Q: A lone tryptophan sits on a loop at this binding site. Whose is it?

A: It belongs to the target, a putative thioredoxin from Phytophthora cinnamomi, here paired with a helical minibinder. All structures and all judgments about binding are computed, not measured.

Q: The target's sequence is: MLIEIKTPEDFNGAISEKQLITVQFSAPRCGGCKMVTPKVMQVAENEFLAVKFLNVSTEELENVCEEIGVDWFPAFRVC

The starting binder's is: SSERIKIQIKIQYAILKSLVEDNDKGKEILKKAEKLVKKIEEVDDDDDEELKKILKEFNKLFKEFFKEIF

Structure prediction before any mutation:
Amino acid sequence: MLIEIKTPEDFNGAISEKQLITVQFSAPRCGGCKMVTPKVMQVAENEFLAVKFLNVSTEELENVCEEIGVDWFPAFRVC
Amino acid sequence: SSERIKIQIKIQYAILKSLVEDNDKGKEILKKAEKLVKKIEEVDDDDDEELKKILKEFNKLFKEFFKEIF
Repeated sequence: MLIEIKTPEDFNGAISEKQLITVQFSAPRCGGCKMVTPKVMQVAENEFLAVKFLNVSTEELENVCEEIGVDWFPAFRVC
Repeated sequence: SSERIKIQIKIQYAILKSLVEDNDKGKEILKKAEKLVKKIEEVDDDDDEELKKILKEFNKLFKEFFKEIF
């Protein structure tokens, strides 16, 4: 399951967990982001069951993306 | 942090595999990415510098993949 993160507080809370977290960074007019999302869900459900998967959009969380240094989409970071 | 870099590369590789299908350009990029995945298995867990170097190479292939496919 890919969990949509909508606030910086929810982002910081999620990455502070002991569980491994993968964050997908997406942008609003990103065709590749749309295509990759179903495949990310497949990978999350079939291959990396112990990893929690989040989505963060620059439209809602631009400051988070800037702090991490994400400058292309889609991008992935493991926390 | 070496574990996290290795897992990131493996997750990104799995995503590329699922997207590549019958695209010849994608298959070329995937073969290069696979070599990097095999290479990280040889890197010592303490060698963060080598893993960061491999991650840079992998991310370049990841970007190239999306530019070729989309």

How do they meet?

A: The binder's first helix lies across the target's strands and a helix, while its third reaches the target's Trp72. Below, substituted residues are the binder's, and their partners are the target's unless stated otherwise.

Q: Gln3 aside, take the starting binder as the working design.

A: Position 3 actually holds glutamate, which grazes Leu20. Gln8 hydrogen-bonds to Phe76's backbone, and Ile11 rests on Thr22, Phe48 and Phe53.

Q: What do glutamine in place of Glu3, histidine in place of Gln8 and leucine in place of Ile11 do to the complex's strength?

A: They are predicted to weaken it. Leu11 keeps its partners, but Gln3 has none and His8 loses the backbone bond, a possible cause.

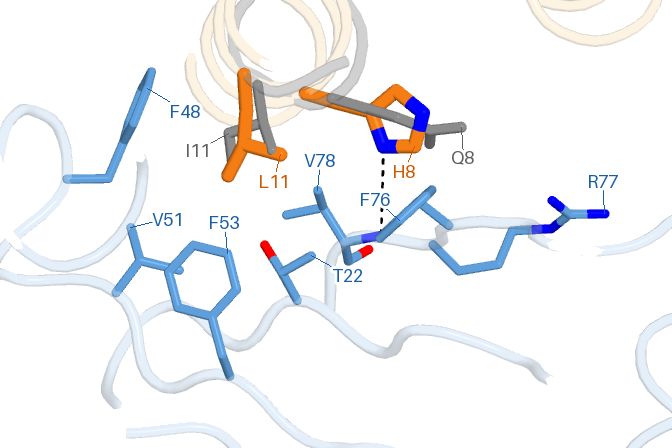
Leu11 and His8 near the target's Phe48 and Phe76, with old side chains gray, new ones orange and target residues blue. The close-ups each come from a single predicted structure, whose polar contacts are dashed; some don't hold up in repeat predictions, and the text doesn't count them.

Q: Ile15 touches Val40 and Phe76; Phe66 touches Gly32, Val36 and Pro74. Is binding worse or better with leucine in place of each, and valine in place of Ile11?

A: Neither, as modelled. Val11 loses Thr22 and Leu66 keeps only Pro74, while Leu15 adds Lys39 and Val43, perhaps compensating.

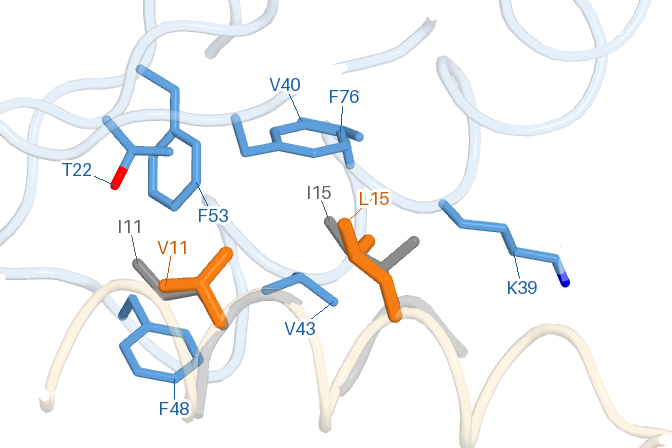
Leu15 and Val11 near the target's Val40, Phe53 and Phe76.

Q: Arg4 touches Leu20, Val78 and Cys79; Phe70 touches Gly32 and Met35. Do proline in place of Arg4, valine in place of Ile11, aspartate in place of noncontacting Glu21 and tryptophan in place of Phe70 compromise recognition?

A: No, predicted recognition is unaffected. Pro4 keeps Val78, Trp70 shifts to Gly31, and Val11 still meets both phenylalanines, which may suffice.

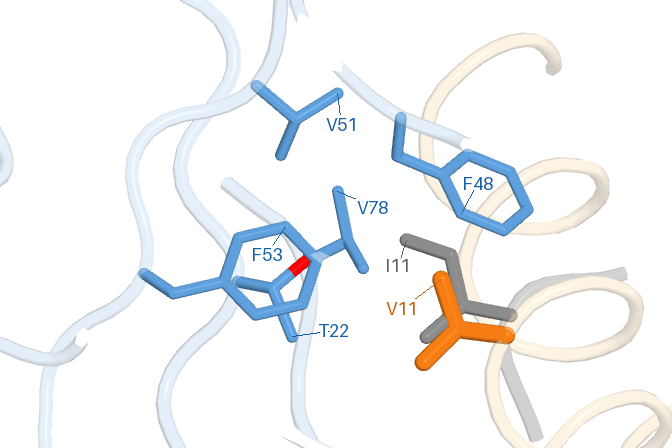
Val11 near the target's Thr22, Phe48 and Phe53.

Q: Lys63 lies against Trp72. What does arginine in its place, with leucine in place of both Ile11 and Ile15, do to the complex?

A: Nothing notable is predicted. Arg63 keeps Trp72, and both leucines reach Phe76, apparently preserving the hydrophobic fit.

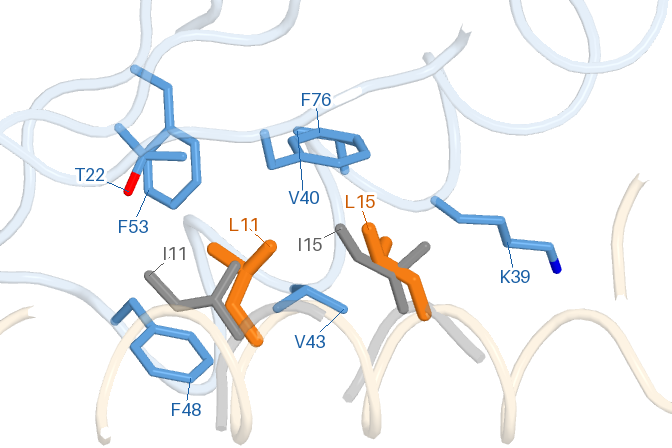
Leu11 and Leu15 near the target's Val40, Phe48 and Phe76.

Q: Ile7 touches Val78. Is binding worse or better with tyrosine in place of both Glu3 and Ile7, tryptophan in place of Gln8 and isoleucine in place of noncontacting Asn59?

A: Worse, by prediction. The tyrosines reach Leu20 and Trp8 keeps the backbone bond, but the binder's Ile11 loses Thr22. The added bulk may unseat the helix.

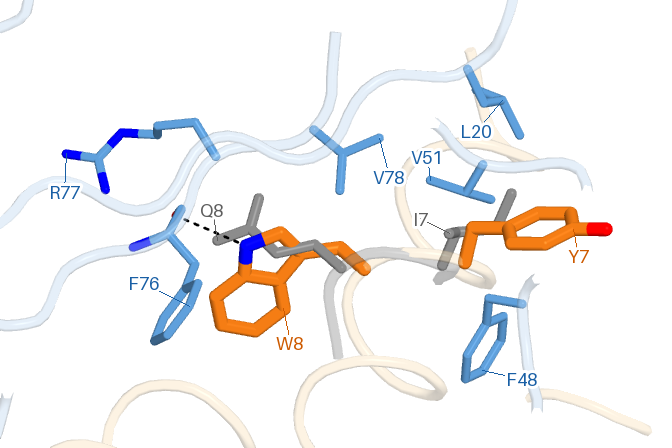
Trp8 and Tyr7 near the target's Leu20, Phe76 and Val78.

Q: Ser18 touches Lys39. Do threonine in place of Ile7, histidine in place of Gln8, proline in place of Ser18 and valine in place of noncontacting Ile69 compromise recognition?

A: No, it is modelled as about unchanged. Thr7 meets Leu20 and Phe48, and Pro18 keeps Lys39. His8 now hydrogen-bonds to Thr22, possibly offsetting the lost backbone bond.

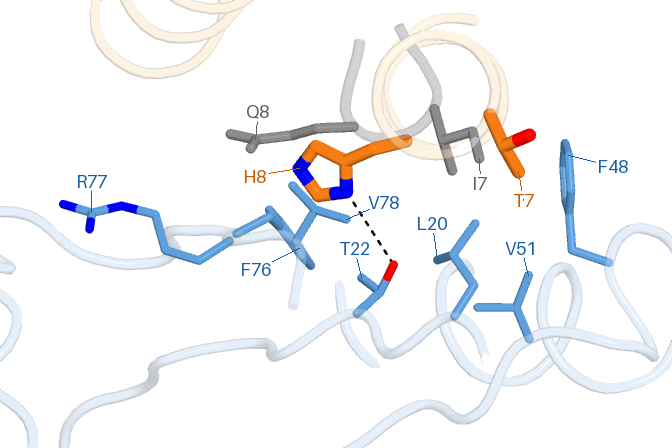
His8 and Thr7 near the target's Leu20, Thr22 and Phe76.

Q: Lys10 touches Phe48. What do methionine in place of both Ile7 and Lys10, lysine in place of Ile11 and valine in place of Phe66 do to the complex?

A: They are predicted to weaken it greatly, leaving no reliable binding arrangement. A charge between the target's phenylalanines is a plausible culprit, though not isolated here.

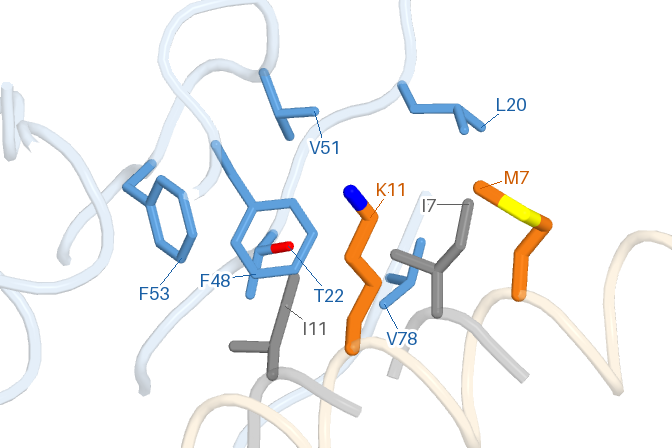
Lys11 and Met7 near the target's Phe48, Phe53 and Val78.

Q: Ala14 touches Val43. Is binding worse or better with tyrosine in place of Gln8, arginine in place of Ala14, aspartate in place of Glu21 and tryptophan in place of Phe66?

A: Worse, computationally. Arg14 forms a salt bridge with Glu47, but Tyr8 lacks the backbone bond and Trp66 trades Gly32 for Trp72, changes that may outweigh it.

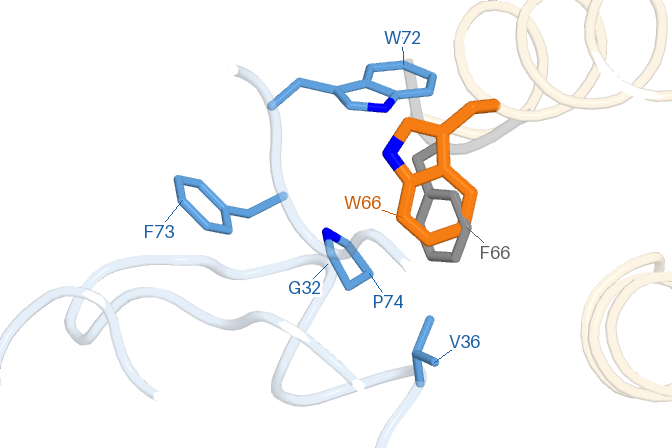
Trp66 near the target's Gly32, Val36, Trp72 and Pro74.

Q: Do arginine in place of Lys10, serine in place of Ala14 and glycine in place of noncontacting Asp24 compromise recognition?

A: No, predicted recognition improves, and this variant becomes the working design. Arg10 keeps Phe48, Ser14 hydrogen-bonds to Glu47, and the binder's Ser18 now bonds to Lys39. These polar pairings may help, but no substitution earns sole credit.

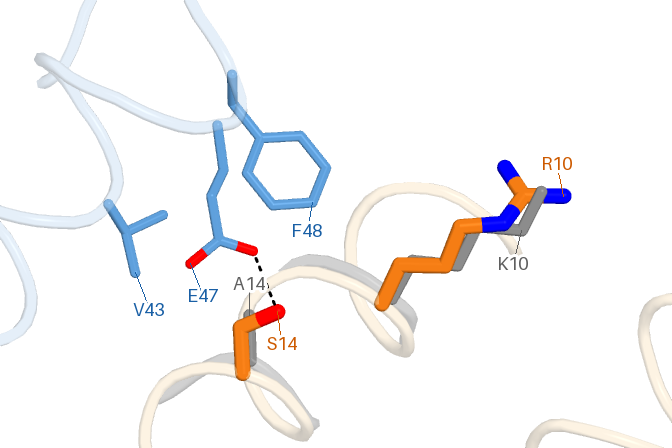
Ser14 and Arg10 near the target's Val43, Glu47 and Phe48.

Q: What does aspartate in place of Ser14, Glu47's partner, do to the complex?

A: It weakens the modelled complex. Asp14 sits near Glu47, and the like charges probably repel. The binder's Ser18 and Asp22 also lose their bonds to Lys39.

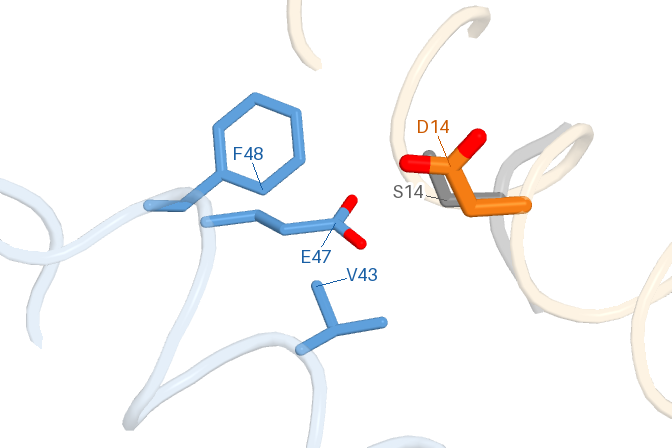
Asp14 near the target's Val43, Glu47 and Phe48.

Q: Is binding worse or better with leucine in place of Phe70, which touches Gly32 and Met35?

A: Better, as predicted, so Leu70 joins the working design. It meets Gly31 and Met35, and the binder's Ile69 gains Met35 too. A branched side chain may let the binder's tail settle more snugly.

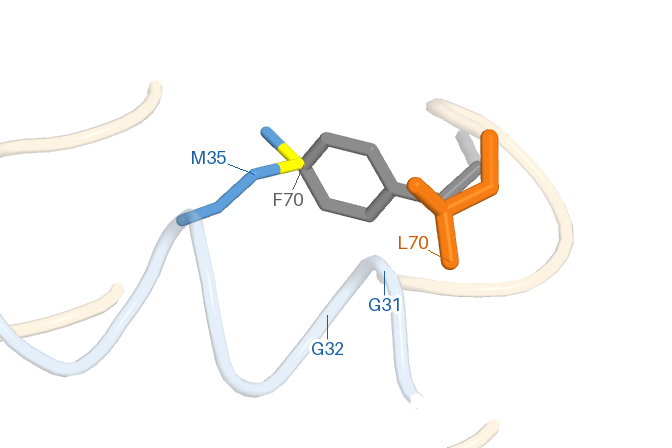
Leu70 near the target's Gly31, Gly32 and Met35.

Q: Do aspartate in place of Gln8, lysine in place of Ser14 and valine in place of Leu70 compromise recognition, given those residues' contacts with Phe76, Glu47 and Met35?

A: Yes, severely, in the prediction. Lys14 forms a salt bridge with Glu47, but Asp8 loses the backbone bond and Val70 loses Met35. Both may be too short.

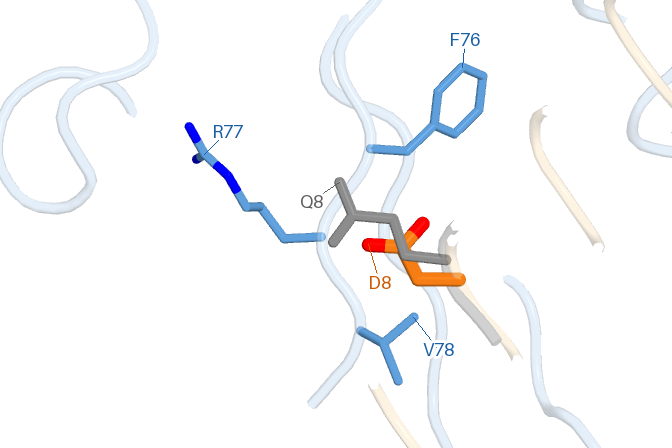
Asp8 near the target's Phe76, Arg77 and Val78.

Q: Arg4 now touches Val78 and Cys79. What does proline in its place do to the complex?

A: Nothing notable is predicted. Pro4 keeps only Val78, so the Cys79 contact seems dispensable, and helices often tolerate proline near their start.

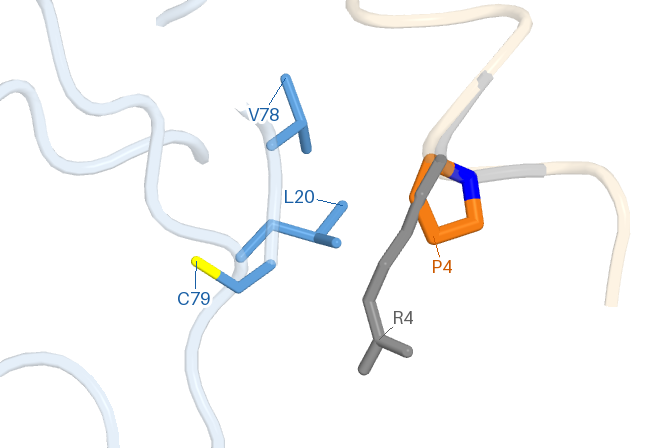
Pro4 near the target's Leu20, Val78 and Cys79.

Q: Asn59 now touches Trp72, and Phe62 touches Phe76. Is binding worse or better with tyrosine in place of each, glycine in place of Phe66 and alanine in place of Leu70?

A: Far worse, as modelled. Tyr62 shifts to Trp72, Gly66 merely grazes it, and Tyr59 and Ala70 make no lasting contact. The binder's Gln8 also loses its backbone bond. Removing so much hydrophobic surface probably undermines the fit.

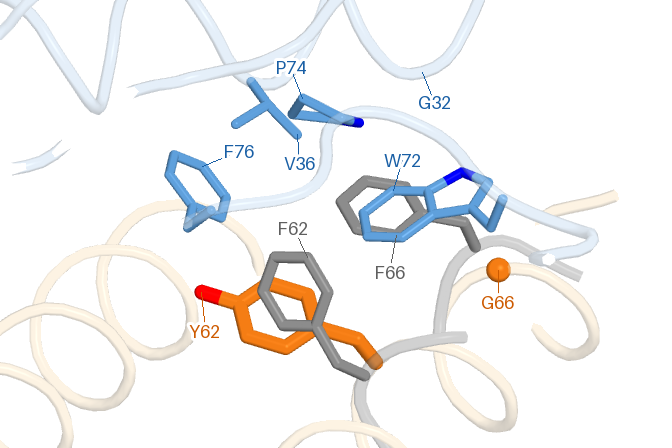
Tyr62 and Gly66 near the target's Val36, Trp72 and Phe76.

Q: Does leucine in place of Ser18, which hydrogen-bonds to Lys39, compromise recognition?

A: No, predicted recognition is unaffected. Leu18 lies against Lys39 and Gln42, apparently exchanging the bond for comparable packing.

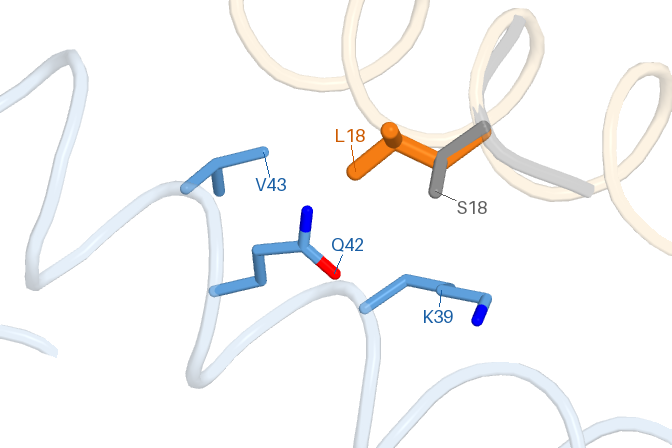
Leu18 near the target's Lys39, Gln42 and Val43.

Q: Ile15 now touches Val36, Lys39, Val40 and Phe76. What does valine in its place do to the complex?

A: It is predicted to weaken it. Val15 misses Phe76, and the binder's Ser18 loses its hydrogen bond. Leucine reached Phe76 in earlier variants, so length probably matters.

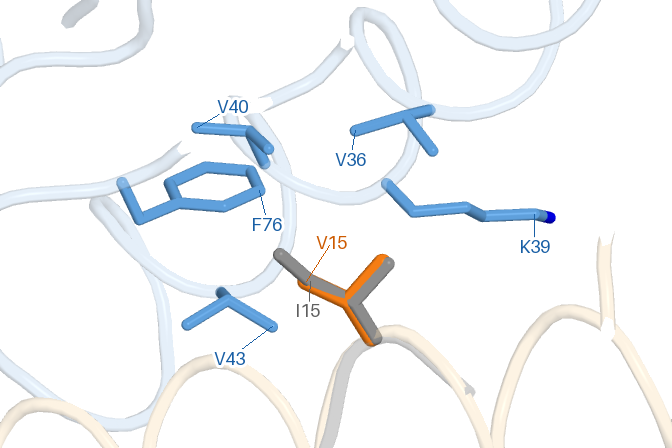
Val15 near the target's Val36, Val40 and Phe76.

Q: Ile7 now touches Leu20 and Val78. Is binding worse or better with proline in place of Arg4, threonine in place of Ile7, leucine in place of Ser18 and methionine in place of noncontacting Asp48?

A: Better, by prediction, and all four are kept. Pro4 meets Val78, Thr7 keeps both partners, Leu18 meets Lys39 and Gln42, and Met48 stays off the target. Pro4 and Leu18 were each neutral alone, and the contacts don't explain the gain.

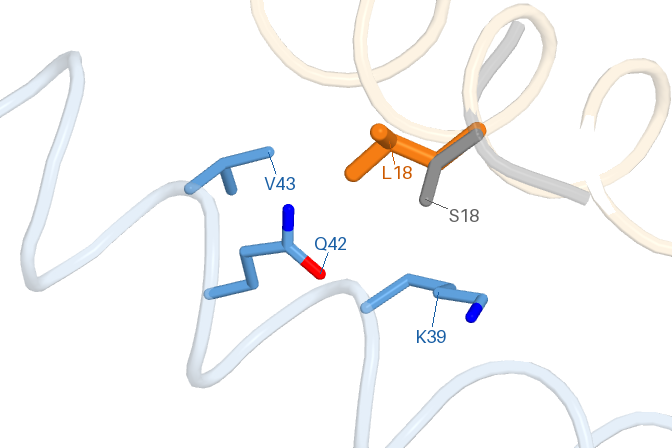
Leu18 near the target's Lys39, Gln42 and Val43.

Q: Which design is best overall?

A: That variant, predicted to bind far better than the start, with a confidently modelled interface: SSEPIKTQIRIQYSILKLLVEDNGKGKEILKKAEKLVKKIEEVDDDDMEELKKILKEFNKLFKEFFKEIL

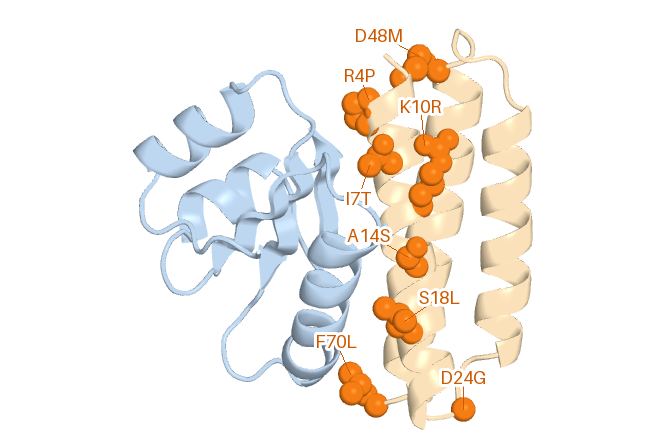
The final complex, target pale blue and binder pale orange, with side chains that differ from the start as orange spheres.

Q: What does this target want from a binder?

A: The predictions favor a hydrophobic center: Ile11 against the target's Phe48 and Phe53, isoleucine or leucine at 15 reaching Phe76, and Phe62 and Phe66 covering Phe76, Val36 and Pro74. Around it, they favor Gln8 bonding to Phe76's backbone, a small hydrogen-bond donor at 14 facing Glu47, and leucine at 70 against Met35. Binder positions 4 and 18 are tolerant.

They disfavor aspartate at 14 and valine at 15. Less certainly, since these came in combinations, they disfavor charge at 11, bulky aromatics at 7 and 8, and very small residues at 66 and 70.